Q: What is the target, and where does the binder sit?

A: It is a putative bacterial LmbE-like protein. An 84-residue helical minibinder lies against a patch of its helices and loops, mixing hydrophobic and acidic side chains. All structures and effects on binding here are a prediction model's presumably reasonable guesses, not measurements.

Q: The target sequence is: MSKIILVVAAHTDDEAMGCGGTIARHIAEGDEVHLLFMTDGVGSREVLAEEVIDRSSAAQQAAKILGVSSFTNLSFPDNRMDSVALLDIVKEVEVKISEIKPEIIYTHHIGDLNIDHQVTHKAVMTACRPQPGFSVKTIYAFEVLSSTEWQTSNSALFIPNVFIDITDYLPVKMDASKAYYNEMREVPHSRSLQHIELLARHRGYTVGVHAAEAFMLVREIK

The starting binder is: SEEEERERKRLQRQINALDYFIDKIGEGDDPERNLEASERSYRQLKEAYEKGKGLLSEENRREVERRIRELGRAIREARRRLRR

Folding the sequences together gives this model.
């Protein structure tokens, strides 16, 4: 039977960088994938309406390339999600989970340097309190370049224990990442297309495949 | 029925994904690997169809079978272009 998947990411581009190959693999296997973005990517500065449309267009292109079933942008303040009461964020995540009834959630790692990623993780875990009849059975945490790997010694370490073979889907991951060209930087910056590909190959080689995306299993109920 | 519609949508997602893979075979630095990925995806689609076709109306079975044949032809054509 097909699975219902929800990806909860703070910013547009996090989904492609963190689990784009995994999303493409799910779709190729017949699964239903939905994206929830906590921000619209423009909330930390004054922007014109046409700038908001531009960022939505990149997310639409990436979603089309990945083959996702739907995506939703919430409007929490970009890089200031810690200024919002956690309960307000949790309630929005709960609404989406109730609508979709996902079996699997992918979200950010708690030890990530970016505060929005940390807040997103906390909101997801709170929304996924395992009550009777709750739909979510598995929660994975993904890594995002120029964020997760910049964690400090006082943070929980990202130590992956789940590897998803994306050898066949690395081209799709790279195409989705290219849709976010305005967010990409040149080598030797961590947020470069070359580094995104290098990370996928590195993770693959550590488990004997040509490319993989790595995750930490947060919780699984069987 | 709701069960039939779910199965039809699942197959359509796999068809769309394969259509994308085929379109991209010639891109990047390893077209041969992209072709092999398309062939694996094609086998996955055929297996999924065989397992689930009993849930589909005759009309929907005919349409999915038509799409599978089209995708198979596209893959064979892509293989020929790669070998020229």
């Amino acid at each position: 039977m097909s699975k219902i998947i929800l990806v909860v990411a703070a910013h547009t581009d996090d989904e492609a960088m963190g689990c784009g190959g995994t999303i493409a693999r799910h779709i190729a296997e017949g699964d239903e994938v939905h994206l929830l973005f906590m921000t619209d990517g423009v909330g930390s500065r004054e922007v014109l309406a046409e700038e908001v449309i531009d960022r939505s267009s990149a997310a639409q292109q990436a979603a089309k390339i990945l083959g996702v079933s739907s995506f939703t942008n919430l409007s929490f303040p970009d890089n200031r999600m810690d200024s919002v009461a956690l309960l307000d964020i949790v309630k929005e995540v709960e609404v989406k989970i109730s609508e979709i009834k996902p079996e699997i959630i992918y979200t950010h790692h708690i030890g990530d340097l970016n505060i929005d990623h940390q807040v997103t993780h906390k909101a997801v875990m709170t929304a996924c309190r395992p009550q009777p009849g709750f739909s979510v059975k598995t929660i994975y945490a993904f890594e995002v370049l120029s964020s997760t790997e910049w964690q400090t010694s006082n943070s929980a370490l990202f130590i992956p224990n789940v590897f998803i073979d994306i050898t066949d889907y690395l081209p799709v991951k790279m195409d989705a990442s290219k849709a976010y060209y305005n967010e990409m930087r040149e080598v030797p910056h961590s947020r470069s297309l070359q580094h995104i590909e290098l990370l996928a190959r590195h993770r693959g080689y550590t488990v004997g495949v040509h490319a993989a995306e790595a995750f930490m299993l947060v919780r699984e109920i069987k | 029925s709701e069960e039939e519609e779910r199965e039809r949508k699942r197959l359509q997602r796999q068809i769309n994904a394969l259509d994308y893979f085929i379109d991209k075979i010639g891109e990047g630095d390893d077209p041969e690997r992209n072709l092999e990925a398309s062939e694996r995806s094609y086998r996955q689609l055929k297996e999924a169809y065989e397992k689930g076709k009993g849930l589909l109306s005759e009309e929907n079975r005919r349409e999915v079978e038509r799409r599978i044949r089209e995708l198979g032809r596209a893959i064979r054509e892509a293989r020929r272009r790669l070998r020229r």

What is the expected outcome of tyrosine in place of Phe21?

A: Phe21, in the binder's first helix, rests against target Tyr169 and Val172. Binding probably diminishes, so the parent sequence, meaning the best design so far, stays. The mutant has no reliable pose to explain why.

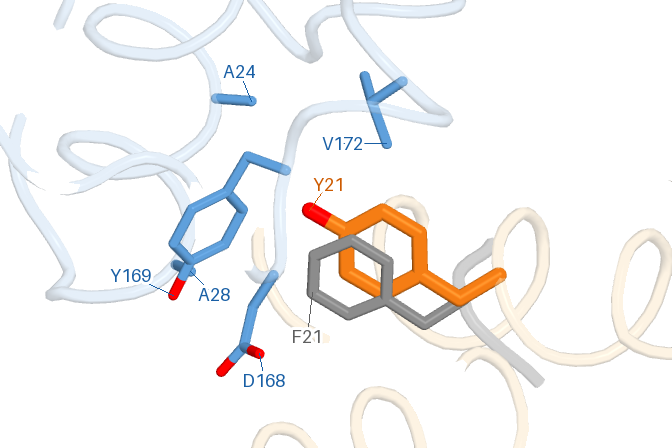
Tyrosine (orange) in place of Phe21 (gray), with target residues including Tyr169 and Val172 (blue). Here and below, any dashes link polar atoms that lie close in one sampled model; the discussion ignores those that don't recur across predictions.

Q: Does lysine in place of Leu55 make a better binder?

A: Leu55, in the second helix, has no lasting target contact. The two designs are predicted to be on par, so leucine stays. Lysine makes no steady contact either, which may explain the tie, although binder Ala17 now meets target Ala28 and binder Lys24 pairs with target Asp175.

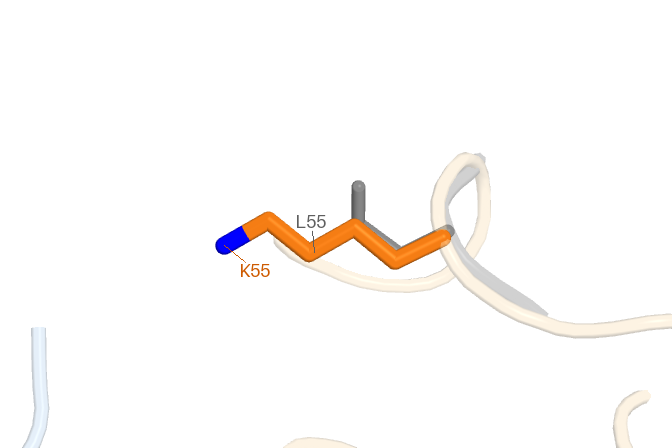
Lysine in place of Leu55, with no target residue nearby.

Q: How does leucine in place of Gln44 compare with the parent sequence?

A: Gln44, in the second helix, grazes target Ala28, Glu29 and Tyr169. Predicted binding improves, and Leu44 is kept. It settles against target Ala28, whose methyl group probably suits a nonpolar neighbour, though binder Arg13 loses its hydrogen bonds to the target backbone.

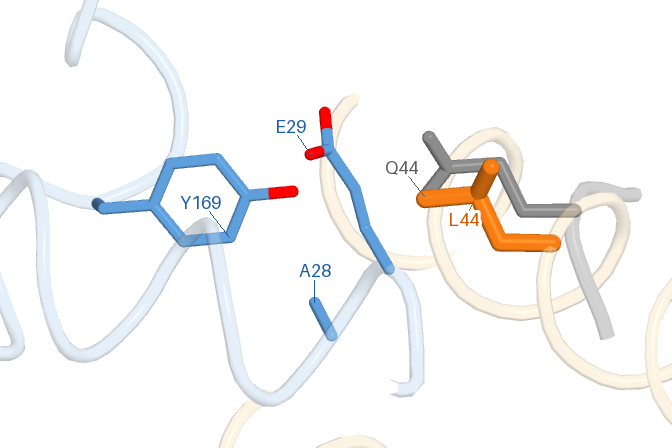
Leucine in place of Gln44, near target Ala28, Glu29 and Tyr169.

Q: Do tyrosine in place of Phe21 and leucine in place of Ser41 tighten or loosen the complex?

A: Phe21 contacts target Tyr169 and Val172, while Ser41, in the second helix, brushes target Ala28. The modelled complex loosens, and neither is kept. Tyr21 retains those partners and Leu41 meets target Ala28 and Tyr169, but binder Leu44 and Arg33 lose target Ala28 and His210 respectively, perhaps outweighing the gain.

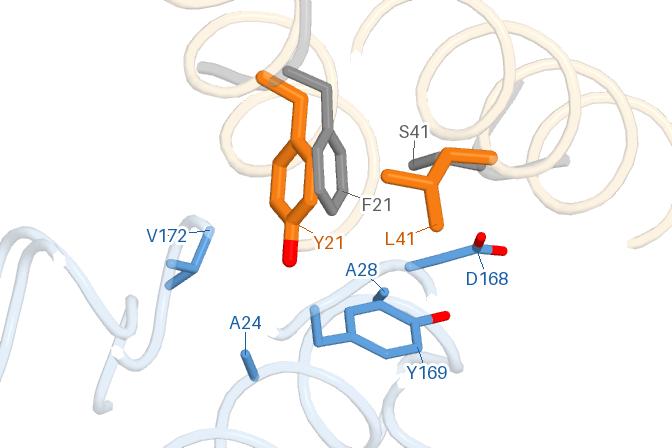
Tyrosine in place of Phe21 and leucine in place of Ser41, near target Ala28, Tyr169 and Val172.

Q: Imagine only isoleucine in place of Arg33. How would affinity compare?

A: Arg33, in the second helix, lies against target His210, near the like-charged target Arg201. Predicted affinity is far lower, with no dependable pose. Arginine's long, polar reach may matter more than relieving that repulsion.

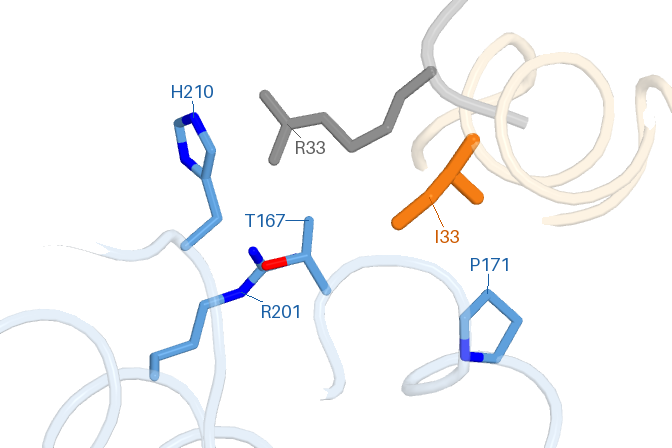
Isoleucine in place of Arg33, near target Arg201 and His210.

Q: What follows from lysine in place of Ala37 with phenylalanine in place of Leu44?

A: These second-helix residues touch target Asp168 and Ala28 respectively. Computed binding becomes much weaker. The mutant cannot be placed confidently; either larger side chain might crowd the interface.

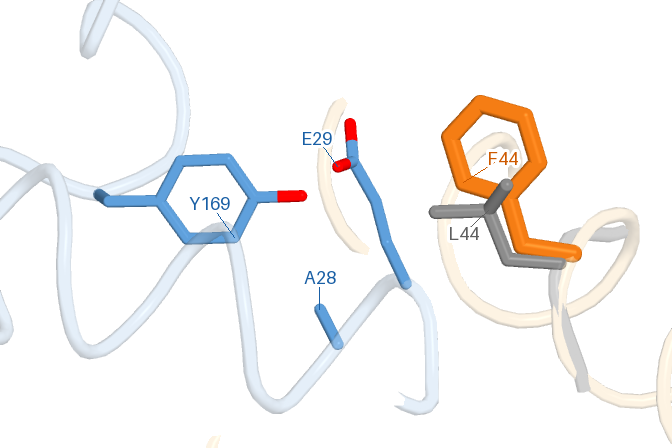
Phenylalanine in place of Leu44, overlaid on the parent pose near target Ala28, Glu29 and Tyr169.

Q: What is expected from leucine in place of Ser41 alone?

A: Ser41 only skims target Ala28. Binding is expected to diminish, so serine stays. Leu41 reaches target Tyr169, but binder Leu44 again loses target Ala28, suggesting the leucines compete in this setting.

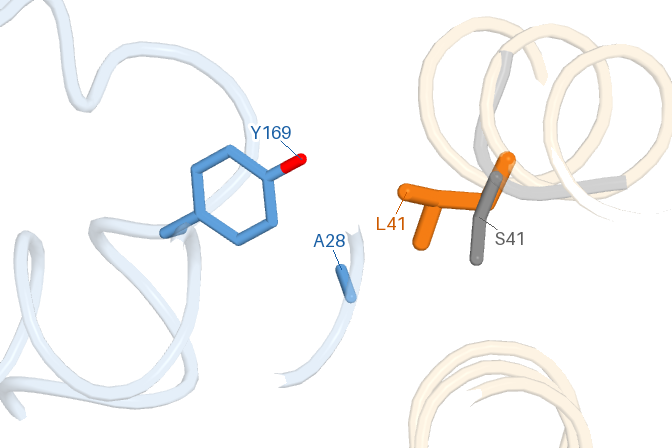
Leucine in place of Ser41, near target Ala28 and Tyr169.

Q: Is the binder better with phenylalanine in place of Arg13 and tryptophan in place of Gln14?

A: In the first helix, Arg13 lightly touches target residues including Ile27 and Glu32, while Gln14 meets target Gly30 and hydrogen-bonds to the backbone of target Ala28. This mutant is predicted to be far poorer. Its pose is uncertain, but bulky rings may fit badly against that polar backbone.

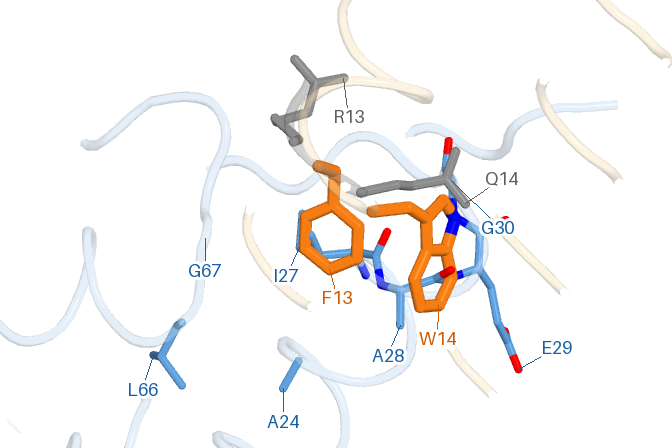
Phenylalanine in place of Arg13 and tryptophan in place of Gln14, overlaid on the parent pose near target Ile27, Ala28 and Gly30.

Q: How does tyrosine in place of Phe21 fare alongside glutamate in place of Asn60?

A: Phe21 sits against target Tyr169 and Val172; Asn60, in the third helix, has no steady target partner. Predicted binding improves greatly, making this the parent sequence.

Tyr21 keeps the ring's contacts, adds target Ala24 and Ala28, and hydrogen-bonds to the backbone of target Ala24 and Leu66. Binder Arg10 bonds to the backbone of target Gly30, and binder Leu18 contacts target Ala28 as Leu44 lets go. The hydroxyl plausibly anchors this arrangement, yet the earlier tyrosine mutants fare worse, so neither replacement earns sole credit. Glu60 makes no steady contact that explains its part.

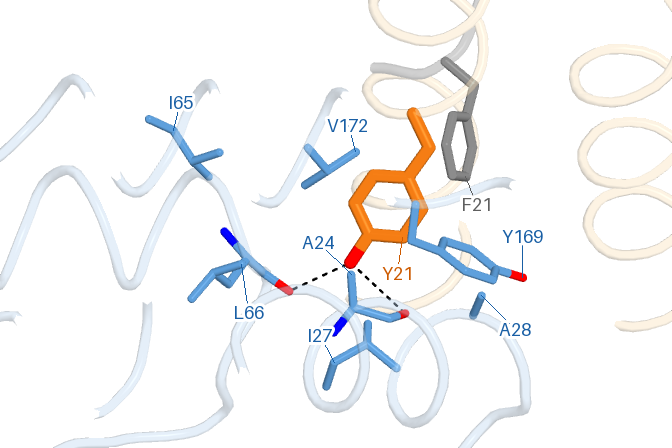
Tyrosine in place of Phe21, near target Ala24, Leu66, Tyr169 and Val172.

Q: Does serine in place of Ala37 tighten or loosen the complex?

A: Ala37 nestles against target Asp168. The modelled complex loosens sharply and has no trustworthy pose. This spot may tolerate little beyond a methyl group, which also fits the lysine mutant.

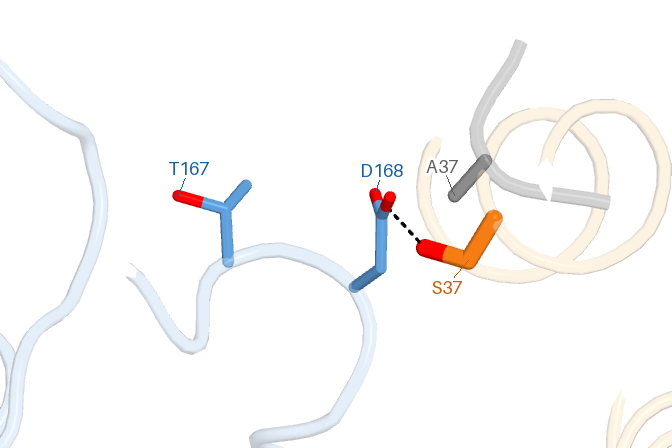
Serine in place of Ala37, near target Thr167 and Asp168.

Q: With only valine in place of Ala17, how would affinity compare?

A: Ala17, in the first helix, just reaches target Ile27 and Gly67. Expected affinity is much lower. Valine presses more fully against both, while binder Arg10 shifts its packing from target Gly30 to Ser2. The branched side chain may wedge the helix out of position.

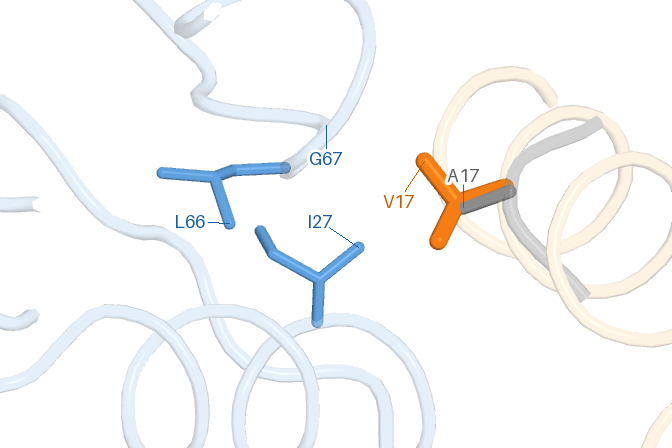
Valine in place of Ala17, near target Ile27, Leu66 and Gly67.

Q: What happens with phenylalanine in place of Leu18 and tyrosine in place of Ile25?

A: In the first helix, Leu18 contacts target Ala28, and Ile25 grazes target Asp168 and Pro171. Predicted binding becomes far weaker. The rings find no new partners, and binder Arg10 trades its bond to target Gly30 for bonds to Ser2 and Glu32. Added bulk may disturb the fit.

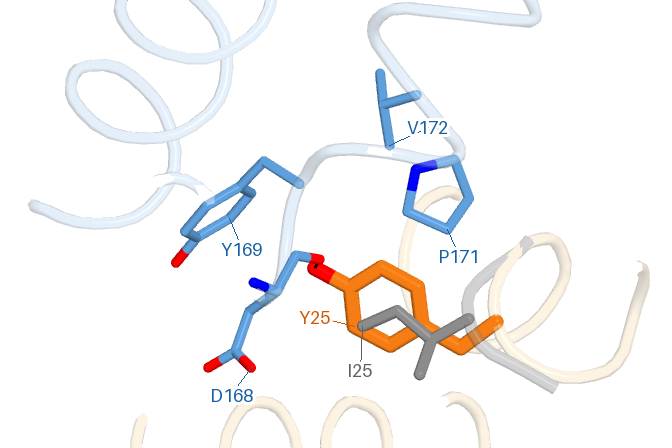
Tyrosine in place of Ile25, near target Asp168 and Pro171.

Q: What is expected of glutamine in place of Arg10 with aspartate in place of Ala37?

A: Arg10, in the first helix, engages target Gly30 and Glu32; Ala37 touches target Asp168. Computed binding falls steeply, leaving no credible pose. Aspartate could repel Asp168, but losing arginine may also contribute.

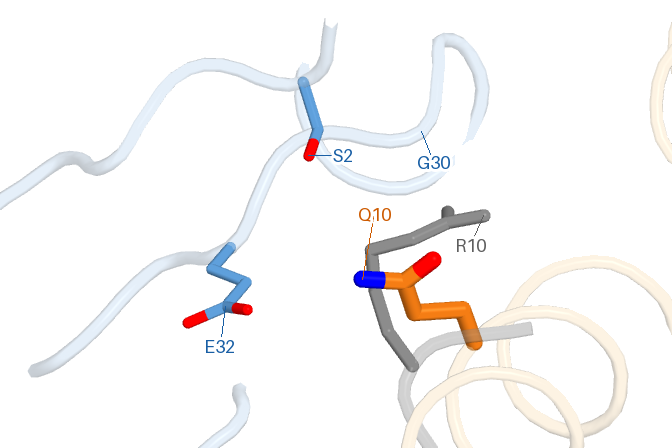
Glutamine in place of Arg10, overlaid on the parent pose near target Ser2, Gly30 and Glu32.

Q: Do isoleucine in place of Arg13 and phenylalanine in place of Arg40 make a better binder?

A: Arg13 now touches target Ser69, and Arg40, in the second helix, forms a salt bridge with target Asp168. The prediction is a much poorer binder, with an unresolved pose. Losing that charge pair is a plausible cause, though it is not isolated.

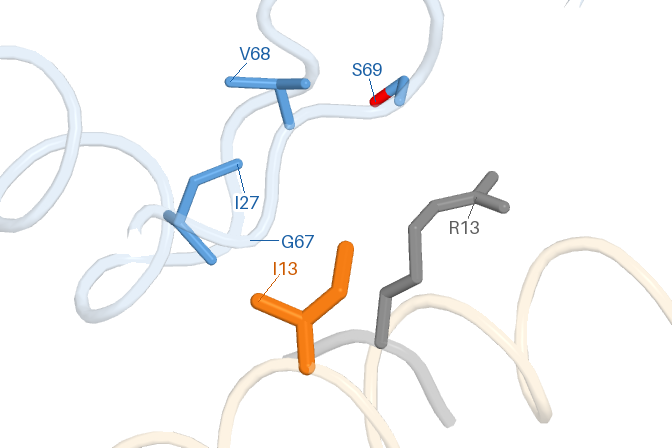
Isoleucine in place of Arg13, overlaid on the parent pose near target Ile27 and Ser69.

Q: How does arginine in place of Tyr20 compare with the parent sequence?

A: Tyr20, in the first helix, leans on target Ile65 and hydrogen-bonds to target Asp175. Predicted binding is severely impaired, and no convincing pose emerges. Arginine could pair with the acid but probably cannot reproduce the ring's packing.

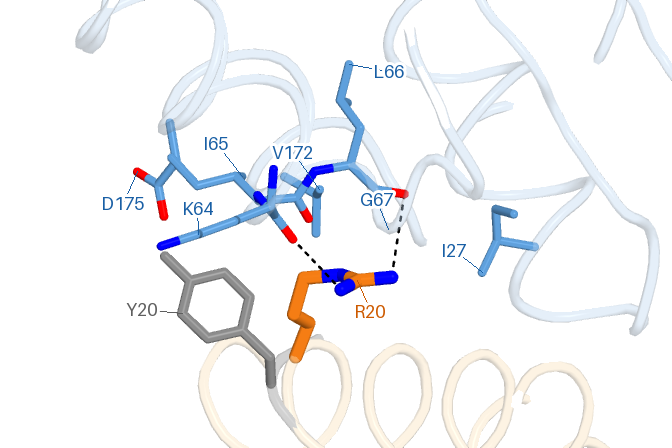
Arginine in place of Tyr20, near target Ile65 and Asp175.

Q: Does leucine in place of Ser41 tighten or loosen the current complex?

A: In this parent sequence, still carrying Tyr21, Leu44 and Glu60, Ser41 has no stable target contact. The modelled complex tightens, and Leu41 is kept. It lies against target Tyr169, although binder Tyr21 loses its hydrogen bond to target Ala24. Binder Leu44 has already left target Ala28, so leucine may now add packing without its earlier cost.

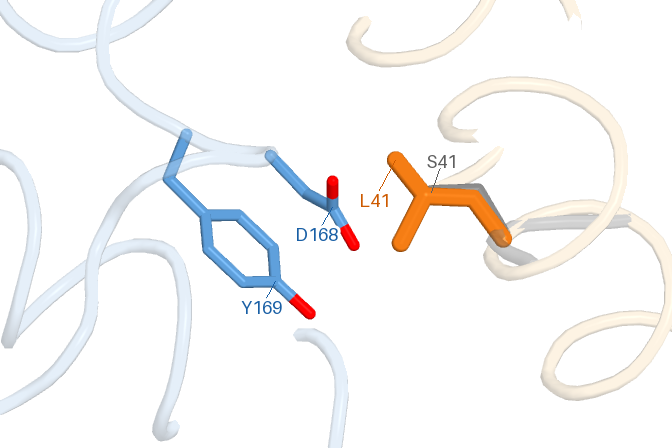
Leucine in place of Ser41, near target Asp168 and Tyr169.

Q: Which design is best overall?

A: The one carrying Tyr21, Leu41, Leu44 and Glu60, confidently modelled and predicted to bind far better than the start: SEEEERERKRLQRQINALDYYIDKIGEGDDPERNLEASERLYRLLKEAYEKGKGLLSEEERREVERRIRELGRAIREARRRLRR

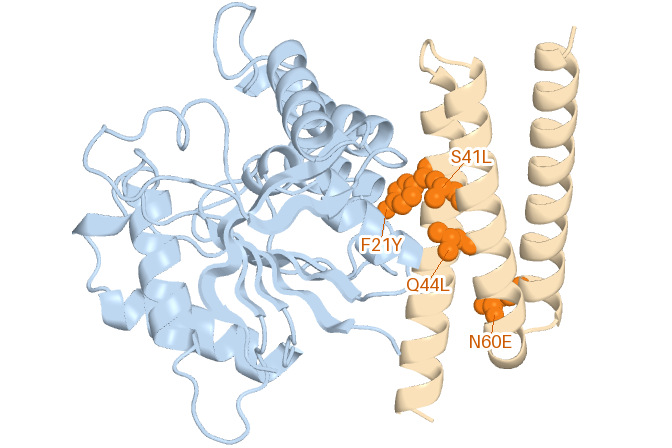
The final complex, with the target pale blue, the binder pale orange and the replaced side chains as orange spheres.

Q: What does this target want from a binder?

A: The predictions favor a hydrophobic centre, with binder Leu18, Tyr21 and Leu41 covering target Ala24, Ala28, Tyr169 and Val172, and Tyr21 bonding to the backbone of target Leu66. Context matters: Tyr21 gains only in company with Leu44 and Glu60, and Leu41 only after those are present.

Around that centre, they favor side chains able to make polar contacts: binder Arg10 and Gln14 for the target backbone at Gly30 and Ala28, binder Tyr20 and Lys24 for target Asp175, binder Arg33 for target His210, and binder Arg40 for target Asp168. They favor keeping alanine at binder positions 17 and 37, and argue against removing the Tyr20 ring, swapping interface arginines for hydrophobic residues, or loading the rim with bulky aromatics.